# An antibody Fv against acetone carboxylase

Target, acetone carboxylase: MSDVDVCSAKGCSAPATRALLWNNPRLHTPERRKAWLACPDHQGSLGSFLGSRGFLKDDVEHESGADHTV

Starting Fv, numbered sequentially along each chain: VH: QVQLVQSGAEVKKPGASVKVSCKASGYNFEGEYMNWVRQATGQGLEWMGWIFPLVDDTGYAQKFQGRVTMTRNTSISTAYMELSSLRSEDTAVYYCARPLDYSVGYAFGYWGQGTTVTVSS VL: QSVLTQPPSVSAAPGQKVTISCSGSSSNIGVWGVSWYQQLPGTAPKLLIYDNNKRPSGIPDRFSGSKSGTSATLGITGLQTGDEADYYCGTNDSSDDRAFVFGGGTKLTVL

Modelled complex:
């Protein structure tokens, strides 16, 4: 159960391999980082969603249990 | 035209749970935060939290941590707020609310009509 | 955590001007945009002002907003009896996207 972090996309249970680090300047201070976890199938769609809004700050490798948030 | 239509009034006993629904139309449901706000009779507005429907992400006001759960069903564009361990103080009108758009933060431009929840013994 | 302070009530005659204050702190109003809401009796709130001084479509320009330091002000000119309502300010608090707050509300009476 807690051994595998799953993709953040609604309804997805695939293992996450990427962390999409993001910030919404209307909600977060500039140093704050939120993270969405992505499987290979959802990395593109979640990344494009954040990127088209200017929210995406980084896309990094995710290993189970890592905490990317600030 | 953005519309938020909420479920009907509820009467509950103390200790029970209530789940209020908010059906959205007229926009991309997954692309906007859905917020919940309540108002006890004769009292002010109280923000409860948000859900972002595209992903499994929520943010709850500290007061409601441990008692509130916000969920959604994206296939029917519907958000839900469930409040457990109800007390008489939870008697209120519950609103769903959505920001004008993602670029304005918490500026709630669209509101549901409200759902009255009455908690009485 | 922060509390946004509004006067409990204000009143003015039709045709006059009224202002409603909202006092906060450097962790909320001092950093974040302020929004204002009108709630007519028995209805859901309606957004009047966002981002301190911007009006959504359909809000007449007799409603205005401003912010100075840690305080925000809603101005209403040309008061009408239909403006009798409760008015709330709201904003983020600190760096936490889980910390939105409303002011306590101001009842406007048009005499």
């Amino acid at each position: 159960m807690s051994d595998v972090d799953v993709c953040s996309a609604k309804g997805c249970s695939a293992p996450a391999t990427r962390a999409l680090l993001w910030n919404n300047p209307r909600l977060h201070t500039p140093e704050r980082r939120k993270a969405w976890l992505a499987c290979p199938d959802h990395q593109g769609s979640l990344g494009s969603f954040l990127g088209s809004r200017g929210f995406l700050k980084d896309d990094v490798e995710h290993e189970s249990g890592a905490d990317h948030t600030v | 035209q953005v519309q938020l239509v909420q479920s009907g009034a509820e009467v509950k006993k103390p200790g029970a749970s209530v789940k209020v629904s908010c059906k959205a139309s007229g926009y991309n449901f997954e692309g906007e935060y859905m917020n919940w706000v309540r108002q006890a009779t004769g009292q002010g507005l109280e923000w409860m939290g948000w859900i972002f429907p595209l992903v499994d992400d929520t943010g709850y006001a500290q007061k409601f941590q441990g008692r509130v759960t916000m969920t959604r069903n994206t296939s029917i564009s519907t958000a839900y707020m469930e409040l457990s361990s109800l007390r008489s103080e939870d008697t209120a009108v519950y609103y769903c609310a959505r920001p004008l758009d993602y670029s304005v933060g918490y500026a709630f431009g669209y509101w549901g009509q409200g759902t009255t929840v009455t908690v009485s013994s | 955590q922060s509390v946004l302070t509004q006067p409990p009530s204000v009143s003015a005659a039709p045709g006059q001007k009224v202002t409603i204050s909202c006092s906060g702190s450097s962790s909320n109003i001092g950093v974040w945009g302020v929004s204002w809401y009108q709630q007519l009796p028995g209805t859901a709130p309606k957004l009047l002002i966002y981002d301190n001084n911007k009006r959504p479509s359909g809000i007449p320009d007799r409603f205005s907003g401003s912010k100075s330091g840690t305080s925000a002000t809603l101005g209403i000119t040309g008061l009408q009896t239909g403006d009798e309502a409760d008015y709330y300010c709201g904003t983020n608090d600190s760096s936490d996207d889980r910390a939105f707050v409303f002011g306590g509300g101001t009842k406007l009476t048009v005499l």

All structures and binding outcomes described here were computational predictions, not measurements.

## The loops facing target W36, H28 and F55

The first mutant combined V to I at VH position 55 with W to H at VL position 32, and ranked far lower than the starting design, which remained the parent. VH V55 in CDR-H2 had rested against target S8 and W36, while VL W32 in CDR-L1 had covered the target loop from R26 to T29. The mutant could not be placed reliably, so crowding by isoleucine and lost ring surface were both possible causes.

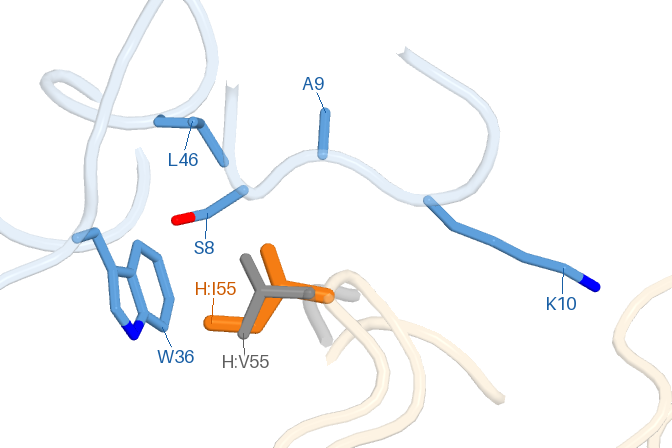
V to I at VH position 55 near target S8 and W36, with the old side chain gray, the new one orange and target residues blue. Dashes in these pictures mark polar contacts in a single prediction; the description keeps to bonds found in a majority of the models.

R to D at VL position 98 left the ranking about level and was not kept. The arginine, in CDR-L3, had lacked a consistent partner, whereas aspartate formed a salt bridge with target R32. Neighboring VL D97, however, let go of target H28 and K34, which may have cancelled the gain.

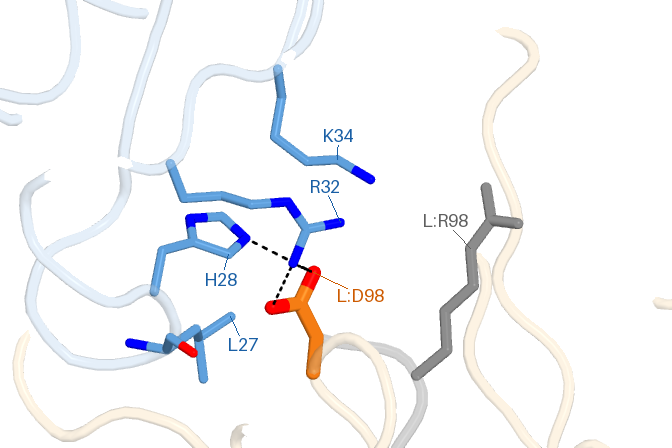
R to D at VL position 98 near target H28, R32 and K34, with the parent overlaid on the mutant's pose.

With Y to R at VH position 102, the mutant came out far behind in the prediction. This CDR-H3 tyrosine had lain against target R53 and F55, with a backbone hydrogen bond to target N24. No dependable complex emerged, plausibly because arginine removed an aromatic face and brought positive charge close to target R53.

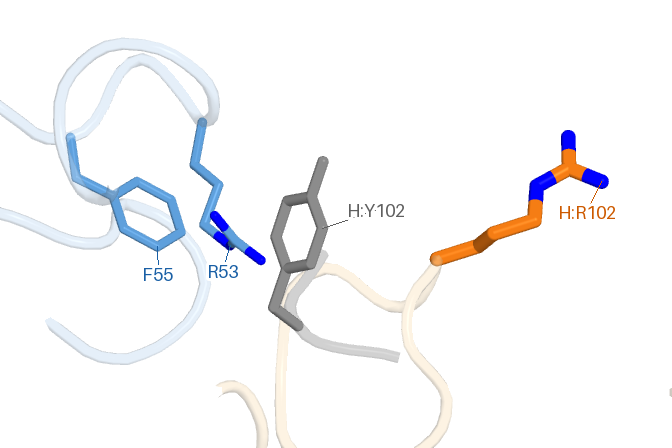
Y to R at VH position 102, overlaid on the parent's pose beside target R53 and F55.

Pairing Y to W at VH position 102 with D to S at VL position 51 was predicted to destabilize the complex severely. VL D51, in CDR-L2, had formed a salt bridge with target R26 that serine could not reproduce, and tryptophan needed more room beside target R53 and F55. The mutant's placement was uncertain, and the two effects could not be separated.

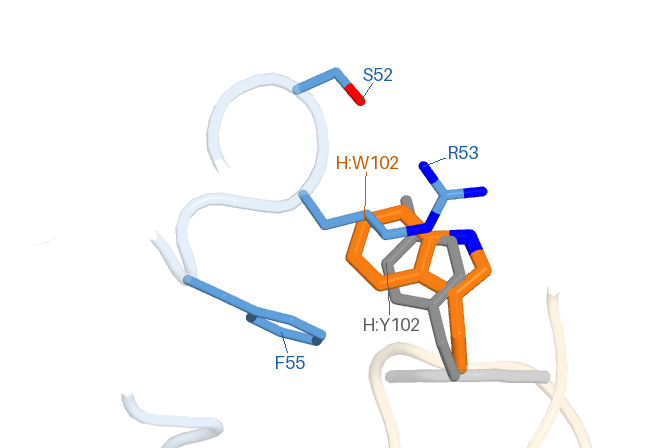
Y to W at VH position 102, with target S52, R53 and F55.

G to Y at VL position 33, together with R to D at VL position 98, ranked higher and became the parent. Where glycine had made no lasting contact, tyrosine leaned on target R26. VL D98 formed salt bridges with target R32 and K34 and a hydrogen bond to target H28. Meanwhile VL D97 lost its hold on that histidine, and VH L54 its backbone hydrogen bond with target K10. Since the aspartate alone had been neutral, the tyrosine probably made the difference, by itself or in concert with it.

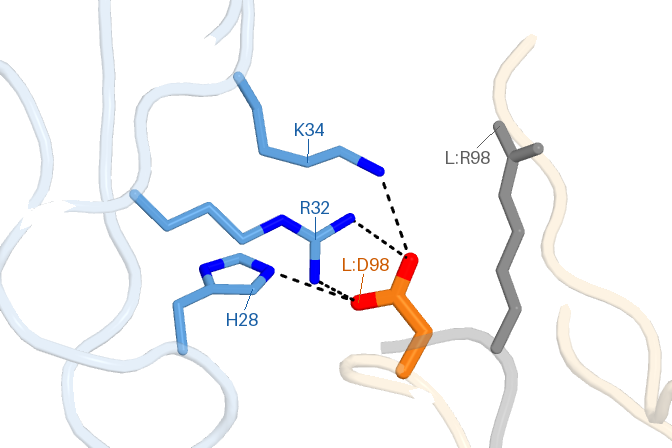
R to D at VL position 98, with target H28, R32 and K34.

## Around target R26, L27 and R53

A mutant carrying Y to L at VH position 33 and Y to F at VH position 106 fell far behind the new parent. Both tyrosines, from CDR-H1 and CDR-H3, had pressed against target L27. Removing one ring and the other's hydroxyl may have disturbed the leucine's seat, but the modelled complex was too uncertain to show how.

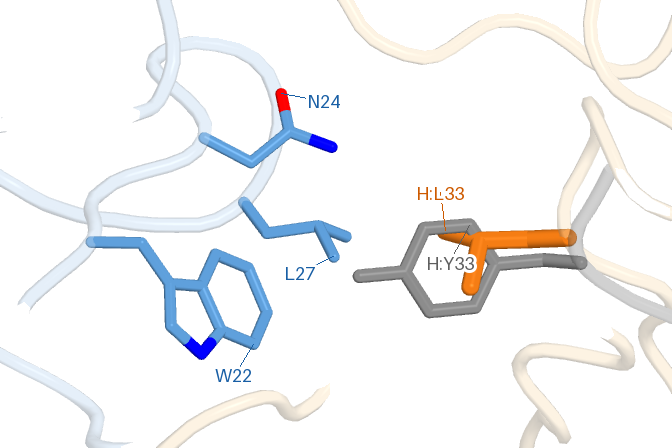
Y to L at VH position 33, with target W22, N24 and L27.

Y to G at VH position 102 also ranked far lower. Glycine left no side chain to cover target R53 and F55, and the Fv found no convincing orientation. Taken with the arginine result, this suggested that the tyrosine's packing mattered.

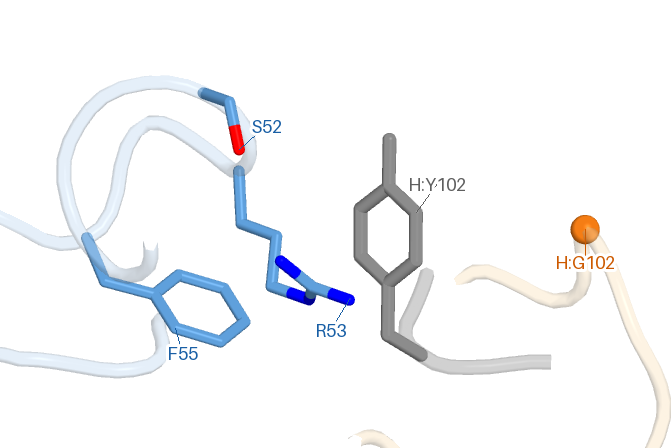
Y to G at VH position 102, overlaid on the parent's pose beside target R53 and F55.

On its own, D to T at VL position 51 was predicted to destabilize the complex greatly. The salt bridge with target R26 disappeared, and threonine made no persistent contact in its place. A neutral hydroxyl was apparently a poor substitute for a carboxylate opposite the positively charged arginine.

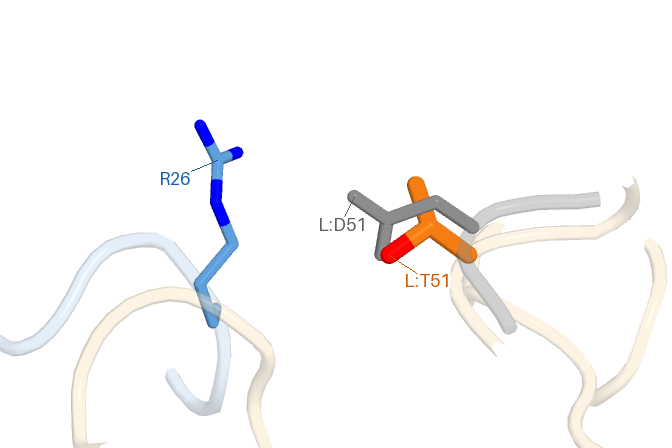
D to T at VL position 51, with target R26.

Y to W at VH position 106 came out ahead and was carried forward. Tryptophan met target L27 just as tyrosine had, while VL N92 lost its hydrogen bond to the backbone of target R26. These contacts did not explain the gain, although the broader indole ring may have buried the leucine more fully.

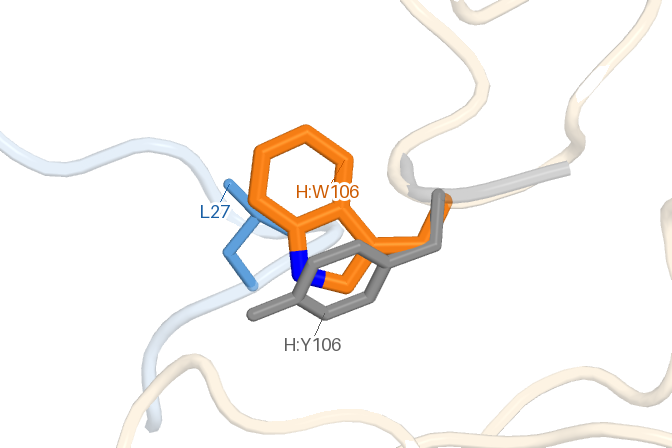
Y to W at VH position 106, with target L27.

The combination of S to K at VH position 103 and D to N at VL position 51 ranked far below this parent. VH S103 had only grazed target R26, whereas VL D51 had paired with its charge. No reliable structure resulted, but removing an acid and adding a base could each have made the site less hospitable to arginine.

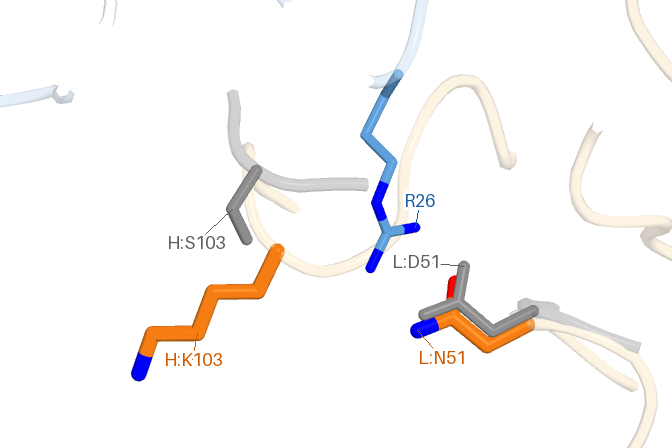
S to K at VH position 103 and D to N at VL position 51, overlaid on the parent's pose beside target R26.

## The target's helix and the strand at W36

E to R at VH position 30 with V to H at VH position 55 came out far behind. VH E30 had brushed target F49, and VH V55 had sat against target S8 and W36. The new contacts could not be established; either the charge reversal or the larger, more polar histidine might have been responsible.

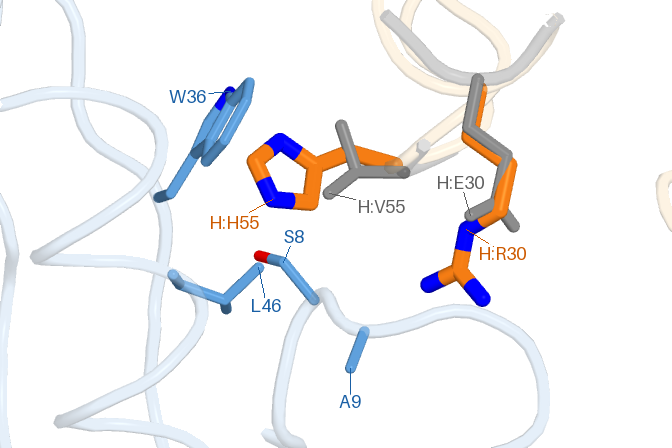
V to H at VH position 55 and E to R at VH position 30, overlaid on the parent's pose near target S8 and W36.

G to D at VH position 31, made alongside V to R at VH position 104, ranked much lower. The glycine had lightly touched target F49 and R53, and aspartate gained a salt bridge with the latter. VH residue 104 stayed at the fringe of target R26. Although VH W50 gained contact with target L27 and VH L100 a backbone hydrogen bond to target R26, VH Y102 left target R53 and F55, and VL Y33 left target R26. The lost aromatic packing seemingly outweighed the additions.

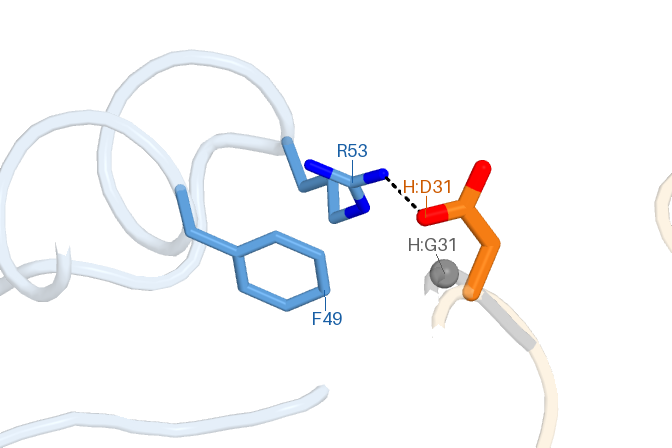
G to D at VH position 31, with target F49 and R53.

Together, L to H at VH position 54 and V to N at VH position 55 were predicted to be strongly destabilizing. The leucine had nestled among target W36, L46 and F49, with the valine beside target S8 and W36. The mutant had no well-defined binding mode, consistent with polar side chains suiting this largely hydrophobic patch poorly.

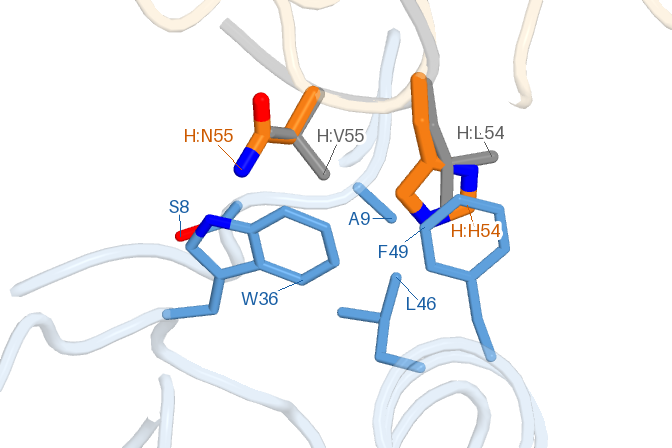
L to H at VH position 54 and V to N at VH position 55, overlaid on the parent's pose near target W36, L46 and F49.

## Aromatic positions in CDR-H3, CDR-L1 and CDR-H2

Y to D at VH position 102 plus Y to Q at VL position 33 ranked far lower. The substitutions stripped away the rings that had met target R53 and F55 on one side and target R26 on the other. The resulting complex was uncertain, and neither change could be blamed alone.

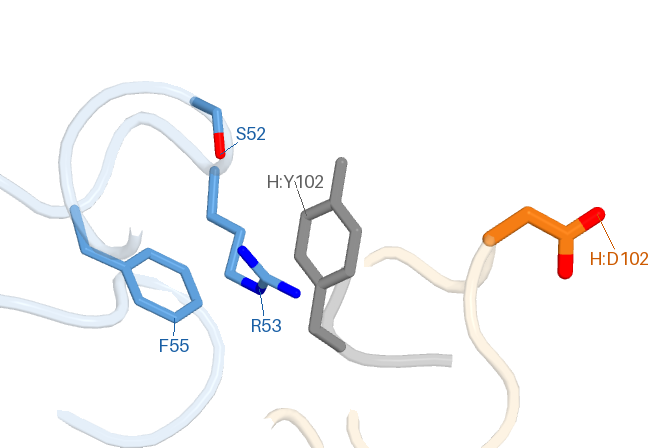
Y to D at VH position 102, overlaid on the parent's pose beside target R53 and F55.

W to F at VL position 32 came out behind in the prediction. Phenylalanine retained contact with target L27 and H28 but no longer reached target R26 or T29. A salt bridge appeared between VH E30 and target K10, yet it apparently did not compensate for the smaller ring's reduced coverage.

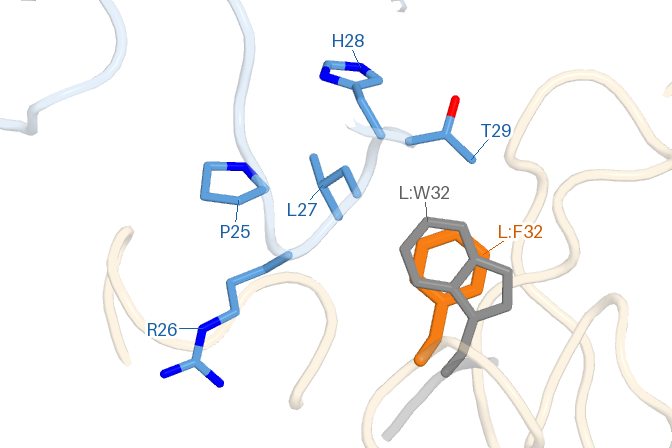
W to F at VL position 32, with the target loop from P25 to T29.

F to I at VH position 52 with L to Y at VH position 54 was predicted to stabilize the complex greatly, and this mutant became the parent. Isoleucine kept the contacts with target W36 and F49 and added target W22, while tyrosine took over leucine's place against target W36, L46 and F49. Elsewhere, VH E30 paired with target K10, VH G31 made a backbone hydrogen bond to target R53, and VH Y33 hydrogen-bonded to target N24, although VL D98 lost its salt bridge with target K34. Moving the aromatic bulk along CDR-H2 may have seated VH better, but the credit belonged to the pair.

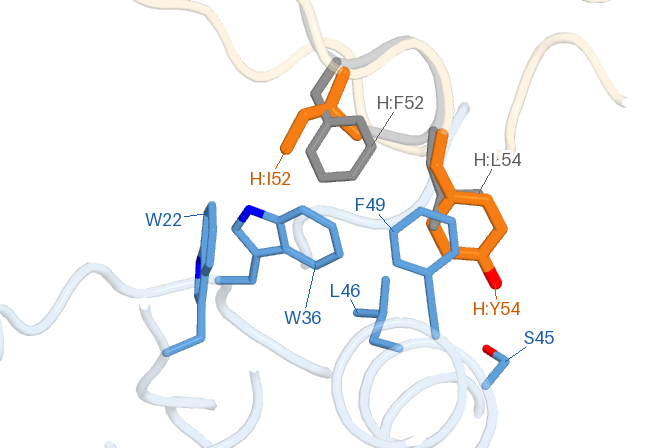
L to Y at VH position 54 and F to I at VH position 52, with target W22, W36, L46 and F49.

Y to L at VH position 54, combined with V to L at VH position 104, ranked far lower and was set aside. VH L54 touched target L46 and F49 but missed target W36, and VH Y33 lost target F55. VH residue 104 still only skimmed target R26, and VL D98 regained its bridge to target K34. Leucine had reached target W36 when accompanied by VH F52, so it may have been too small beside VH I52, though the other substitution could also have contributed.

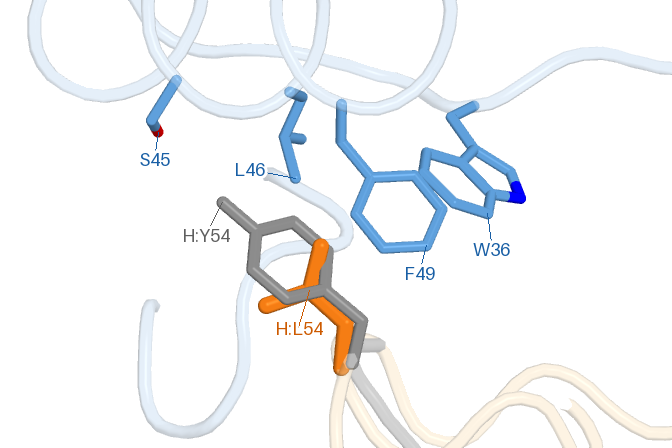
Y to L at VH position 54, with target W36, L46 and F49.

## The interface as a whole

The best design ranked far higher than the start and carried VH I52, Y54 and W106 with VL Y33 and D98.

Its sequence: VH: QVQLVQSGAEVKKPGASVKVSCKASGYNFEGEYMNWVRQATGQGLEWMGWIIPYVDDTGYAQKFQGRVTMTRNTSISTAYMELSSLRSEDTAVYYCARPLDYSVGWAFGYWGQGTTVTVSS VL: QSVLTQPPSVSAAPGQKVTISCSGSSSNIGVWYVSWYQQLPGTAPKLLIYDNNKRPSGIPDRFSGSKSGTSATLGITGLQTGDEADYYCGTNDSSDDDAFVFGGGTKLTVL

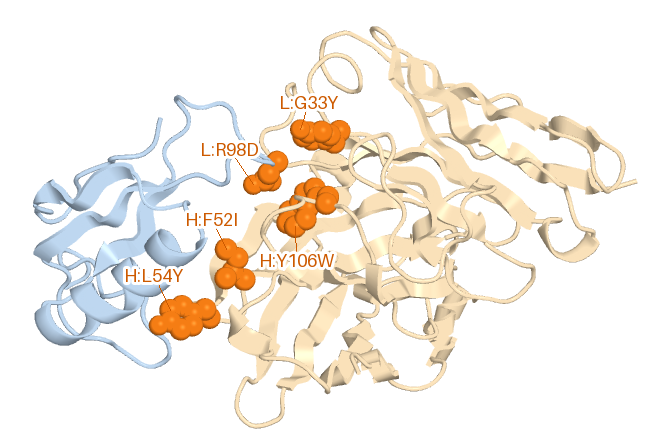
The final complex, with the target pale blue, the binder pale orange and side chains that differ from the start as orange spheres.

The predictions favored hydrophobic cover for target W22, W36, L46 and F49, best supplied by VH I52 and Y54 together, with the compact VH V55 alongside. Against target R53 and F55, they favored tyrosine at VH position 102. Around the target loop from R26 to H28, they preferred broad aromatic side chains (VH Y33 and W106, VL W32 and Y33) and an aspartate at VL position 51 to pair with target R26. Acidic VL D97 and D98 suited the edge near target H28 and R32, although adding the latter alone brought no gain.

The changes to avoid, by these predictions, were neutralizing VL D51, replacing VH Y102, shrinking VL W32, putting histidine and asparagine on the hydrophobic patch, and gaining a salt bridge at the expense of aromatic packing.